The target is a heme-binding protein of the GlcG/HbpS family, from Pseudomonadota. Its site is a largely helical surface where nonpolar and charged side chains lie together. The binder is a nanobody, numbered sequentially rather than by an antibody scheme. All structures and binding effects here are computed from modelled interfaces, not measured.

Target: MTLELASQLASQAIATCTAAGFNVSVVVDDRAGQERVASRSDMAGPHTLVAAREKAYTSASSRVSTQALGERSRAPGGPAYLTYIPGFLLLGGGVPVNAGGEVIGAIGVAGAPSGLQDERCALTAIELLKDKISPGNSH

Starting nanobody: DVQLQASGGGSVQAGGSLRLSCVASQNLSDFFVMGWYRQVPGSQRERVALIANGATKYAGSVEGRFTISRDNAKNSIYLQMNNLKPEDSAVYYCRALTRNTYWGQGTQVTVSS

The first variant is F31→L, in the nanobody's CDR1, where F31 makes a backbone hydrogen bond with target R120. The predicted effect on binding is strongly unfavorable. No reliable pose emerges, so the cause is unclear, and the change is dropped.

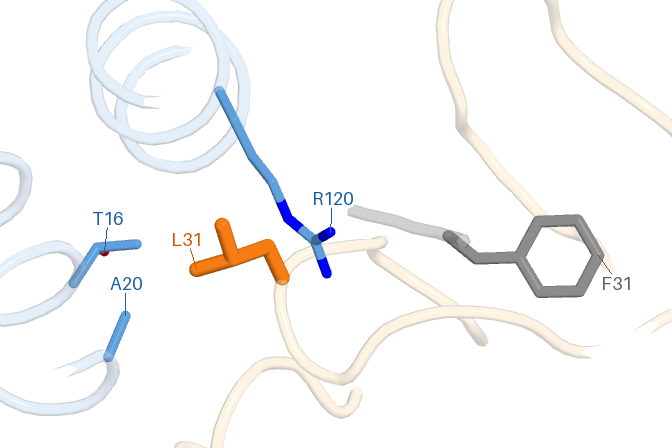
F31→L laid onto the earlier pose near T16, A20 and R120, with the old side chain gray, the new one orange and target residues blue. The close-ups each come from a single predicted structure, whose polar contacts are dashed; only those that persist from model to model count as bonds in the text.

K57→R alters a CDR2 lysine that rests on target L128. This variant is predicted to bind far less strongly than the starting design. Although the charge is conserved, the model cannot place it confidently, and lysine stays.

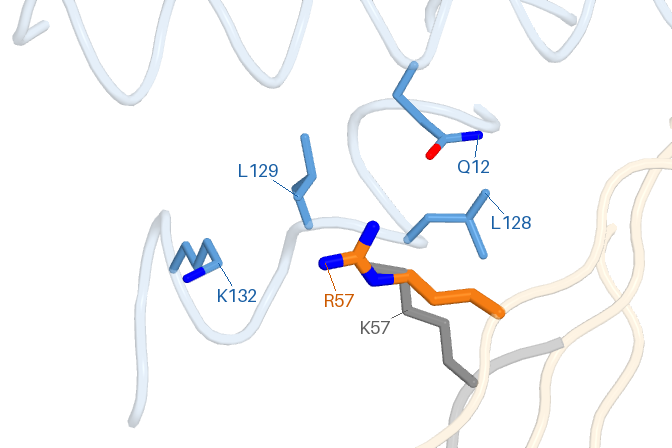
K57→R with target Q12, L128, L129 and K132.

V33→Y replaces a CDR1 valine lying against target T124 and E127. The change greatly impairs modelled binding. No dependable pose results, perhaps because the ring needs more room than valine leaves, and V33 is kept.

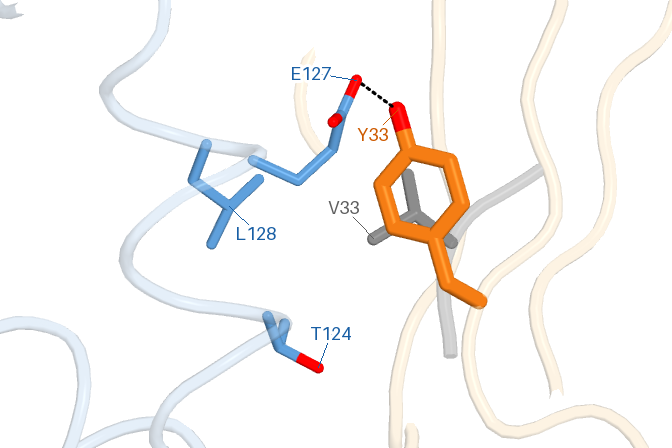
V33→Y with target T124, E127 and L128.

F32→Y/K57→R/L97→F spans all three loops, at residues that touch target R120 and L123, L128, and E127, respectively. Together the changes greatly boost predicted binding, giving the best design so far. Both new rings keep the old contacts, and binder V33 now reaches L128. R57 still lies on L128, and adds a hydrogen bond to its backbone and a salt bridge to target D131, despite the like charge of nearby K132. Since K57→R alone fares badly, the gain belongs to the combination.

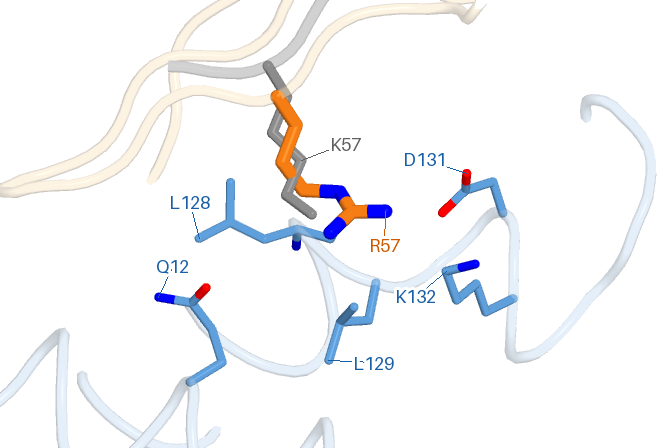
K57→R with target Q12, L128, D131 and K132.

In Y32→A/L50→M/R95→K, the old residues cover target R120 and L123, touch L128, and pair with E127, respectively. Computed binding falls steeply, and the set is discarded. A32 only grazes the target, while M50 touches E127 and L128. K95 keeps the salt bridge but approaches target K130, and binder R57 loses D131. Lost packing and charge repulsion may both contribute.

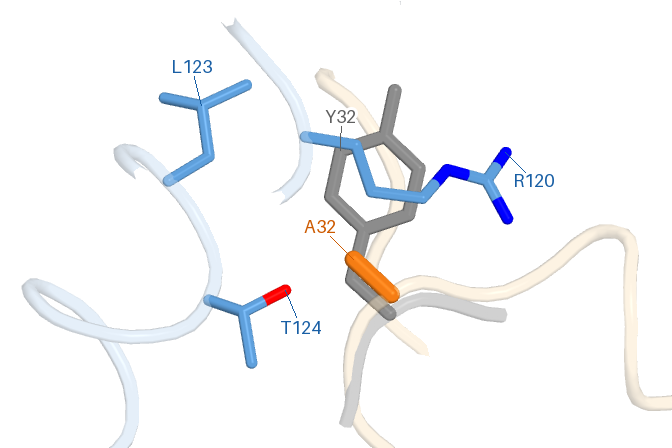
Y32→A with target R120, L123 and T124.

D30→T/Y32→I/G54→K changes an aspartate that brushes target R120, the tyrosine on R120 and L123, and a CDR2 glycine with no lasting contact. The predicted verdict is a large loss, so none is retained. I32 keeps both partners and adds T124, T30 still brushes R120, and K54 finds no partner. These contacts do not explain the loss.

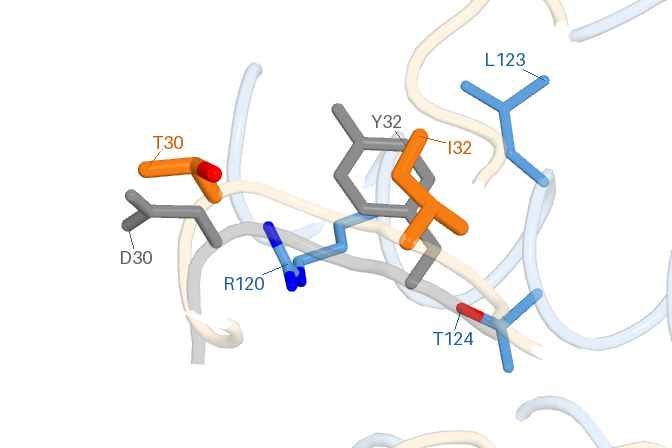
Y32→I and D30→T with target R120, L123 and T124.

G54→A adds just a methyl group to that uncontacted glycine. The computed effect is strongly unfavorable, and glycine stays. A54 makes no steady contact, yet CDR1 rearranges: binder F31 settles on target T16, A20 and F22, while S29, F31 and Y32 all release R120. The cost appears to be indirect.

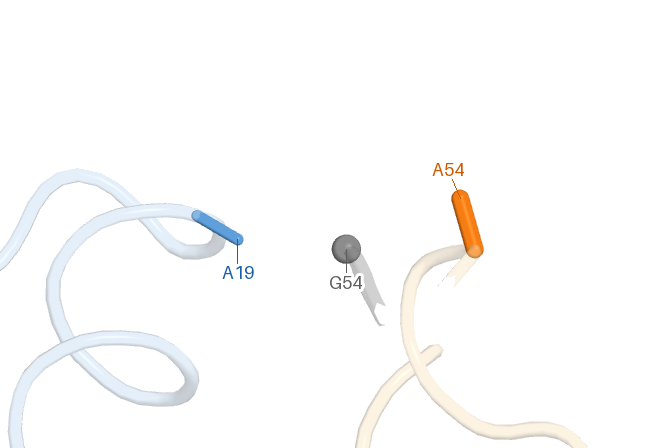
G54→A with target A19.

G54→R puts a long, charged side chain at the same free position. This variant is expected to bind much less strongly than the best design so far and is set aside. R54 gains no partner, and binder R57 loses its bonds to target L128 and D131, suggesting a disturbed CDR2.

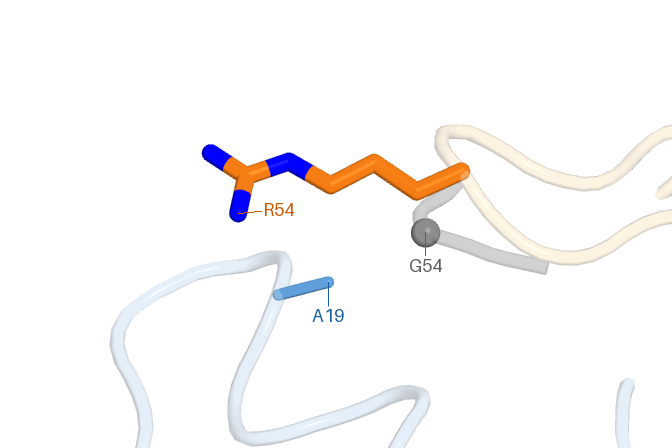
G54→R with target A19.

D30→T/R57→K/R95→S replaces the aspartate near target R120 and the arginines paired with D131 and E127. Predicted binding hardly moves, and the existing design stands. Both salt bridges vanish, K57 merely rests on L128, and T30 and S95 are out of contact. Framework R47 of the binder now touches D131, which may compensate, but neither bridge seems indispensable.

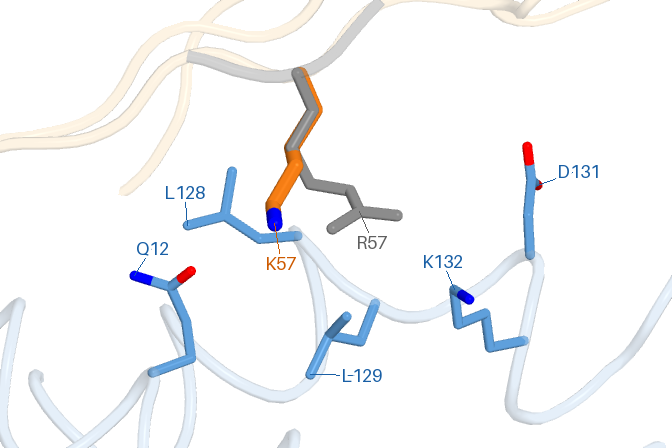
R57→K with target Q12, L128, D131 and K132.

F31→L/L50→N/R57→Y alters the residue whose backbone binds target R120 and two that lie on L128, the arginine also pairing with D131. Swapped into the best design so far, the changes severely impair modelled binding and are rejected. L31 leans on R120, but its backbone bond moves to T124. Y57 hydrogen-bonds to D131, and N50 scarcely reaches E127 and L128. Uncovering the nonpolar L128 is one plausible cost.

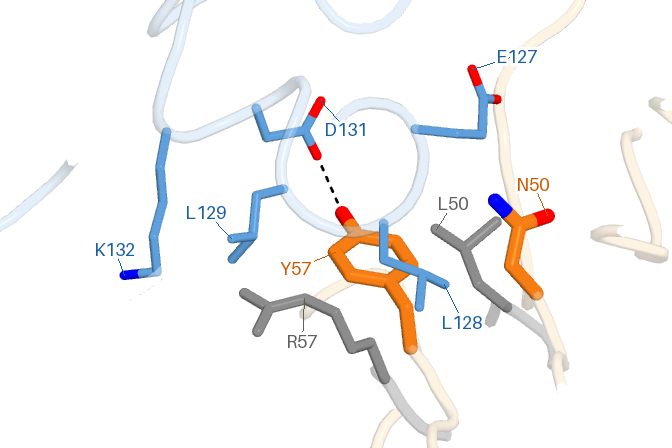
R57→Y and L50→N with target E127, L128, D131 and K132.

N53→F/R95→H/R99→Y replaces an asparagine against target A19 and two CDR3 arginines paired with E127 and E119. Computed binding drops sharply, and the variant is abandoned. Its pose is uncertain, though removing two positive charges opposite glutamates could be unfavorable.

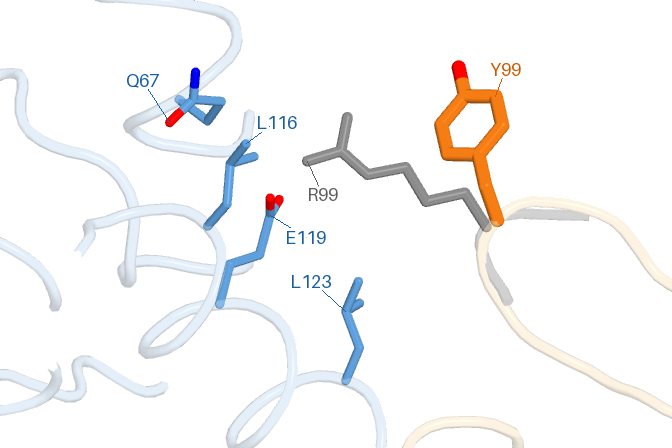
R99→Y laid onto the earlier pose, with target Q67, L116, E119 and L123.

Y32→W/A52→L/F97→Y enlarges three residues that touch target R120 and L123, L128, and E127, respectively. The prediction is a heavy loss, and none is kept. The model finds no trustworthy pose, so crowding is only a guess.

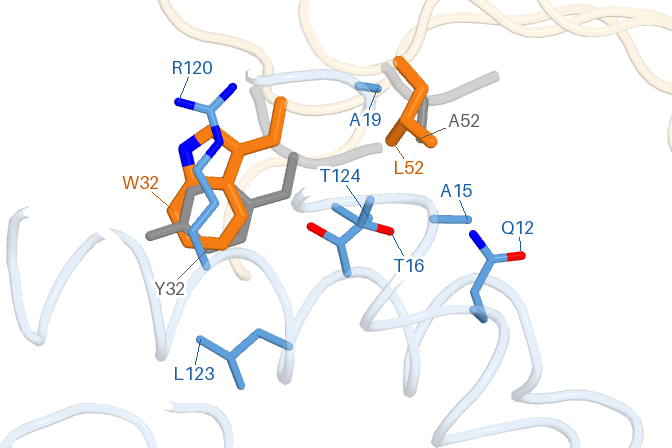
Y32→W and A52→L with target residues including T16, A19, R120 and L123.

Y32→Q changes only the ring lying on target R120 and L123. Its predicted effect is strongly unfavorable, so tyrosine remains. Q32 keeps R120 but loses L123. A flexible amide is probably a poor substitute for a broad ring against a leucine.

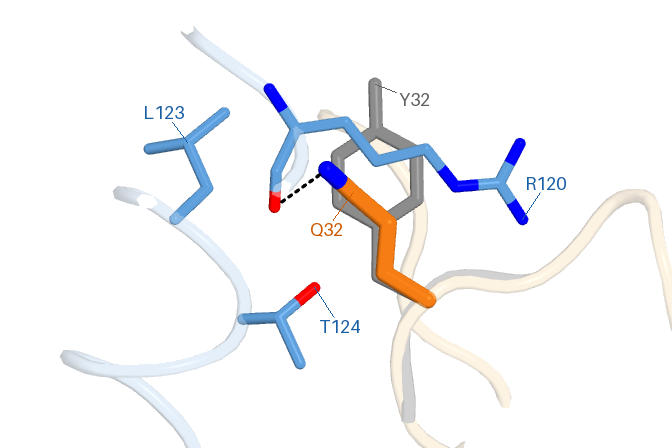
Y32→Q with target R120, L123 and T124.

L28→I/S29→E/G54→A changes two residues without steady contacts and a serine whose backbone binds target R120. This variant is predicted to bind more strongly and becomes the best design so far. I28 stays clear of the target, E29 preserves the backbone bond, and A54 now sits against target A15. Since G54→A alone is costly, the CDR1 changes probably make it acceptable, perhaps through glutamate's general attraction to R120.

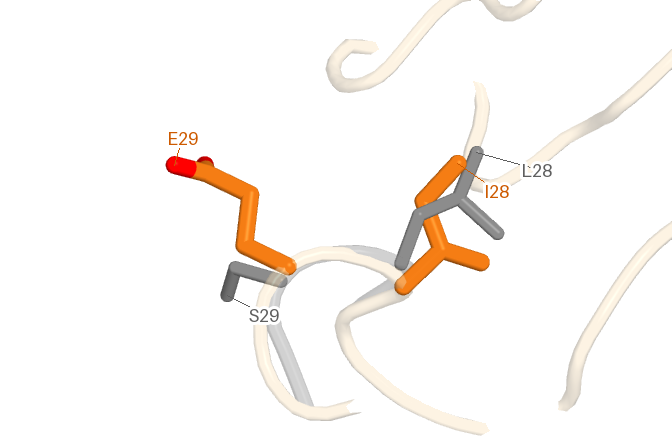
S29→E and L28→I, with no target residue close enough to draw.

F31→W/A54→G/R57→S affects the backbone bond to target R120, the contact with A15, and the bonds to L128 and D131. It greatly weakens modelled binding and is not adopted. W31 spreads over target A20, F22, Q117 and R120 without the backbone bond. G54 loses A15, S57 keeps only the bond to L128, and binder Y32 leaves L123. The larger ring evidently cannot offset these losses.

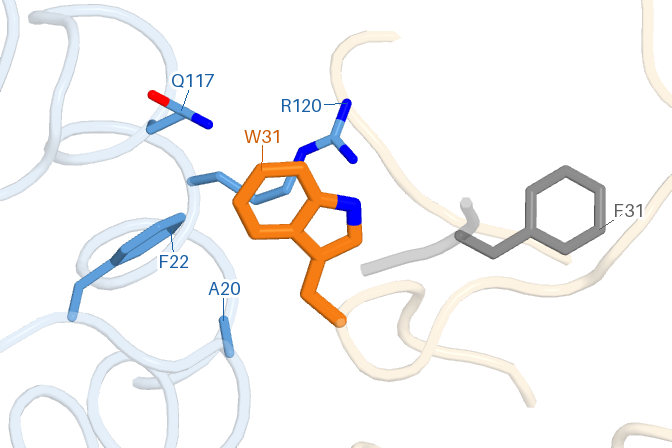
F31→W with target A20, F22, Q117 and R120, the old binder laid onto the new pose.

A54→Y enlarges the methyl group that meets target A15. The change impairs predicted binding, and alanine is retained. Y54 lies along target A15, T16 and A19 and hydrogen-bonds to Q12 and T16. Binder R57, however, turns to Q12 and gives up its bonds to L128 and D131. The ring seems to win contacts at its neighbor's expense.

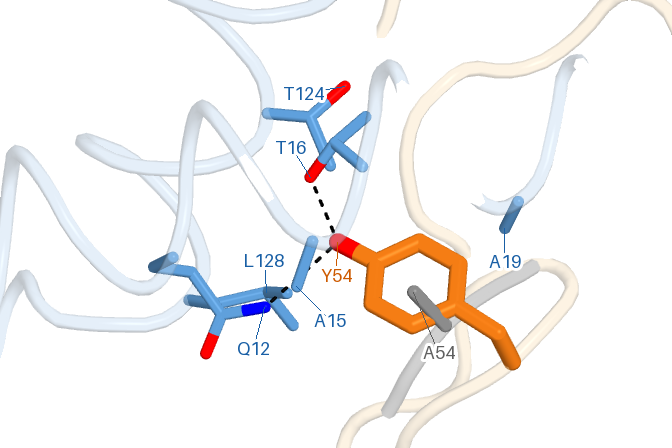
A54→Y with target residues including Q12, A15, T16 and A19.

F31→E/A54→G/A55→M replaces the residue bonded to target R120, the alanine on A15, and another that skims Q12 and L128. Computed binding declines steeply, and the set is dropped. The pose shifts, with M55 against target T16, A19 and T124, E31 hardly reaching R120, and G54 untethered. Binder Y37 and R47 engage E127, but Y32 leaves R120 and L123, probably a poor exchange.

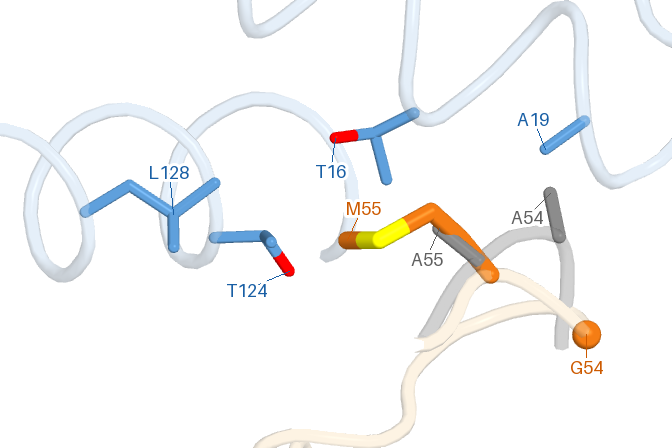
A55→M and A54→G with target T16, A19, T124 and L128, the old binder laid onto the new pose.

A52→S adds a hydroxyl to a CDR2 alanine touching target L128. The predicted verdict is a gain, and the change is kept. S52 stays on L128, while neighboring N53 gains a hydrogen bond to the backbone of target T16. The serine may help shape the loop for that bond.

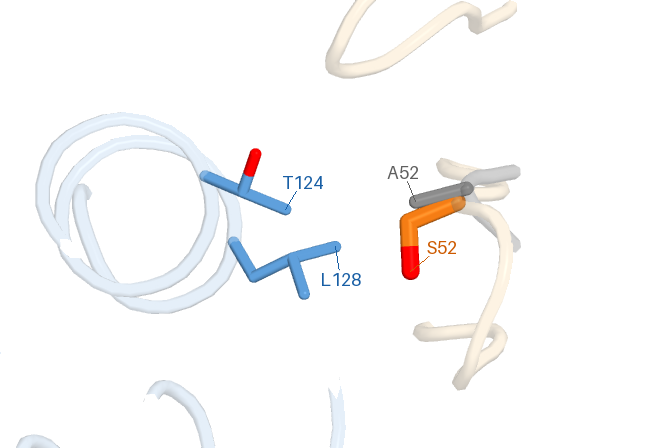
A52→S with target T124 and L128.

This variant is the best overall, predicted to bind far more strongly than the start. It carries L28→I/S29→E/F32→Y/A52→S/G54→A/K57→R/L97→F.

Final nanobody: DVQLQASGGGSVQAGGSLRLSCVASQNIEDFYVMGWYRQVPGSQRERVALISNAATRYAGSVEGRFTISRDNAKNSIYLQMNNLKPEDSAVYYCRAFTRNTYWGQGTQVTVSS

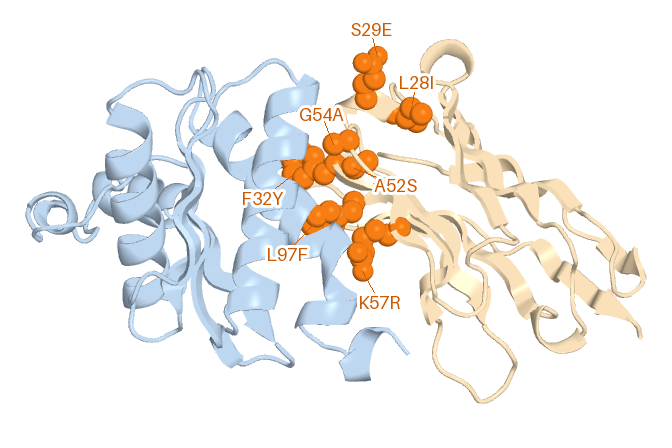
The final complex, with the target pale blue, the binder pale orange and side chains that differ from the start as orange spheres.

The predictions favor a binder that holds target R120 through the backbone at positions 29 and 31, keeps phenylalanine at 31, and lays a tyrosine ring at 32 across R120 and L123. They favor compact packing on T124, E127 and L128, supplied by V33, L50, a small serine at 52 and the ring of F97. In CDR2, N53 bonds to target T16, and alanine at 54 suits A15, though only alongside the CDR1 changes.

Binder arginines at 47, 57, 95 and 99 meet target D131, E127 and E119, although the bridges from 57 and 95 can be given up together at little predicted cost. The models disfavor bulk at 33 and 54, glutamine at 32, and most changes that loosen CDR1 from R120 or uncover L128. Extra contacts do not pay when they displace established ones, and a change that costs alone can still belong to a favorable combination.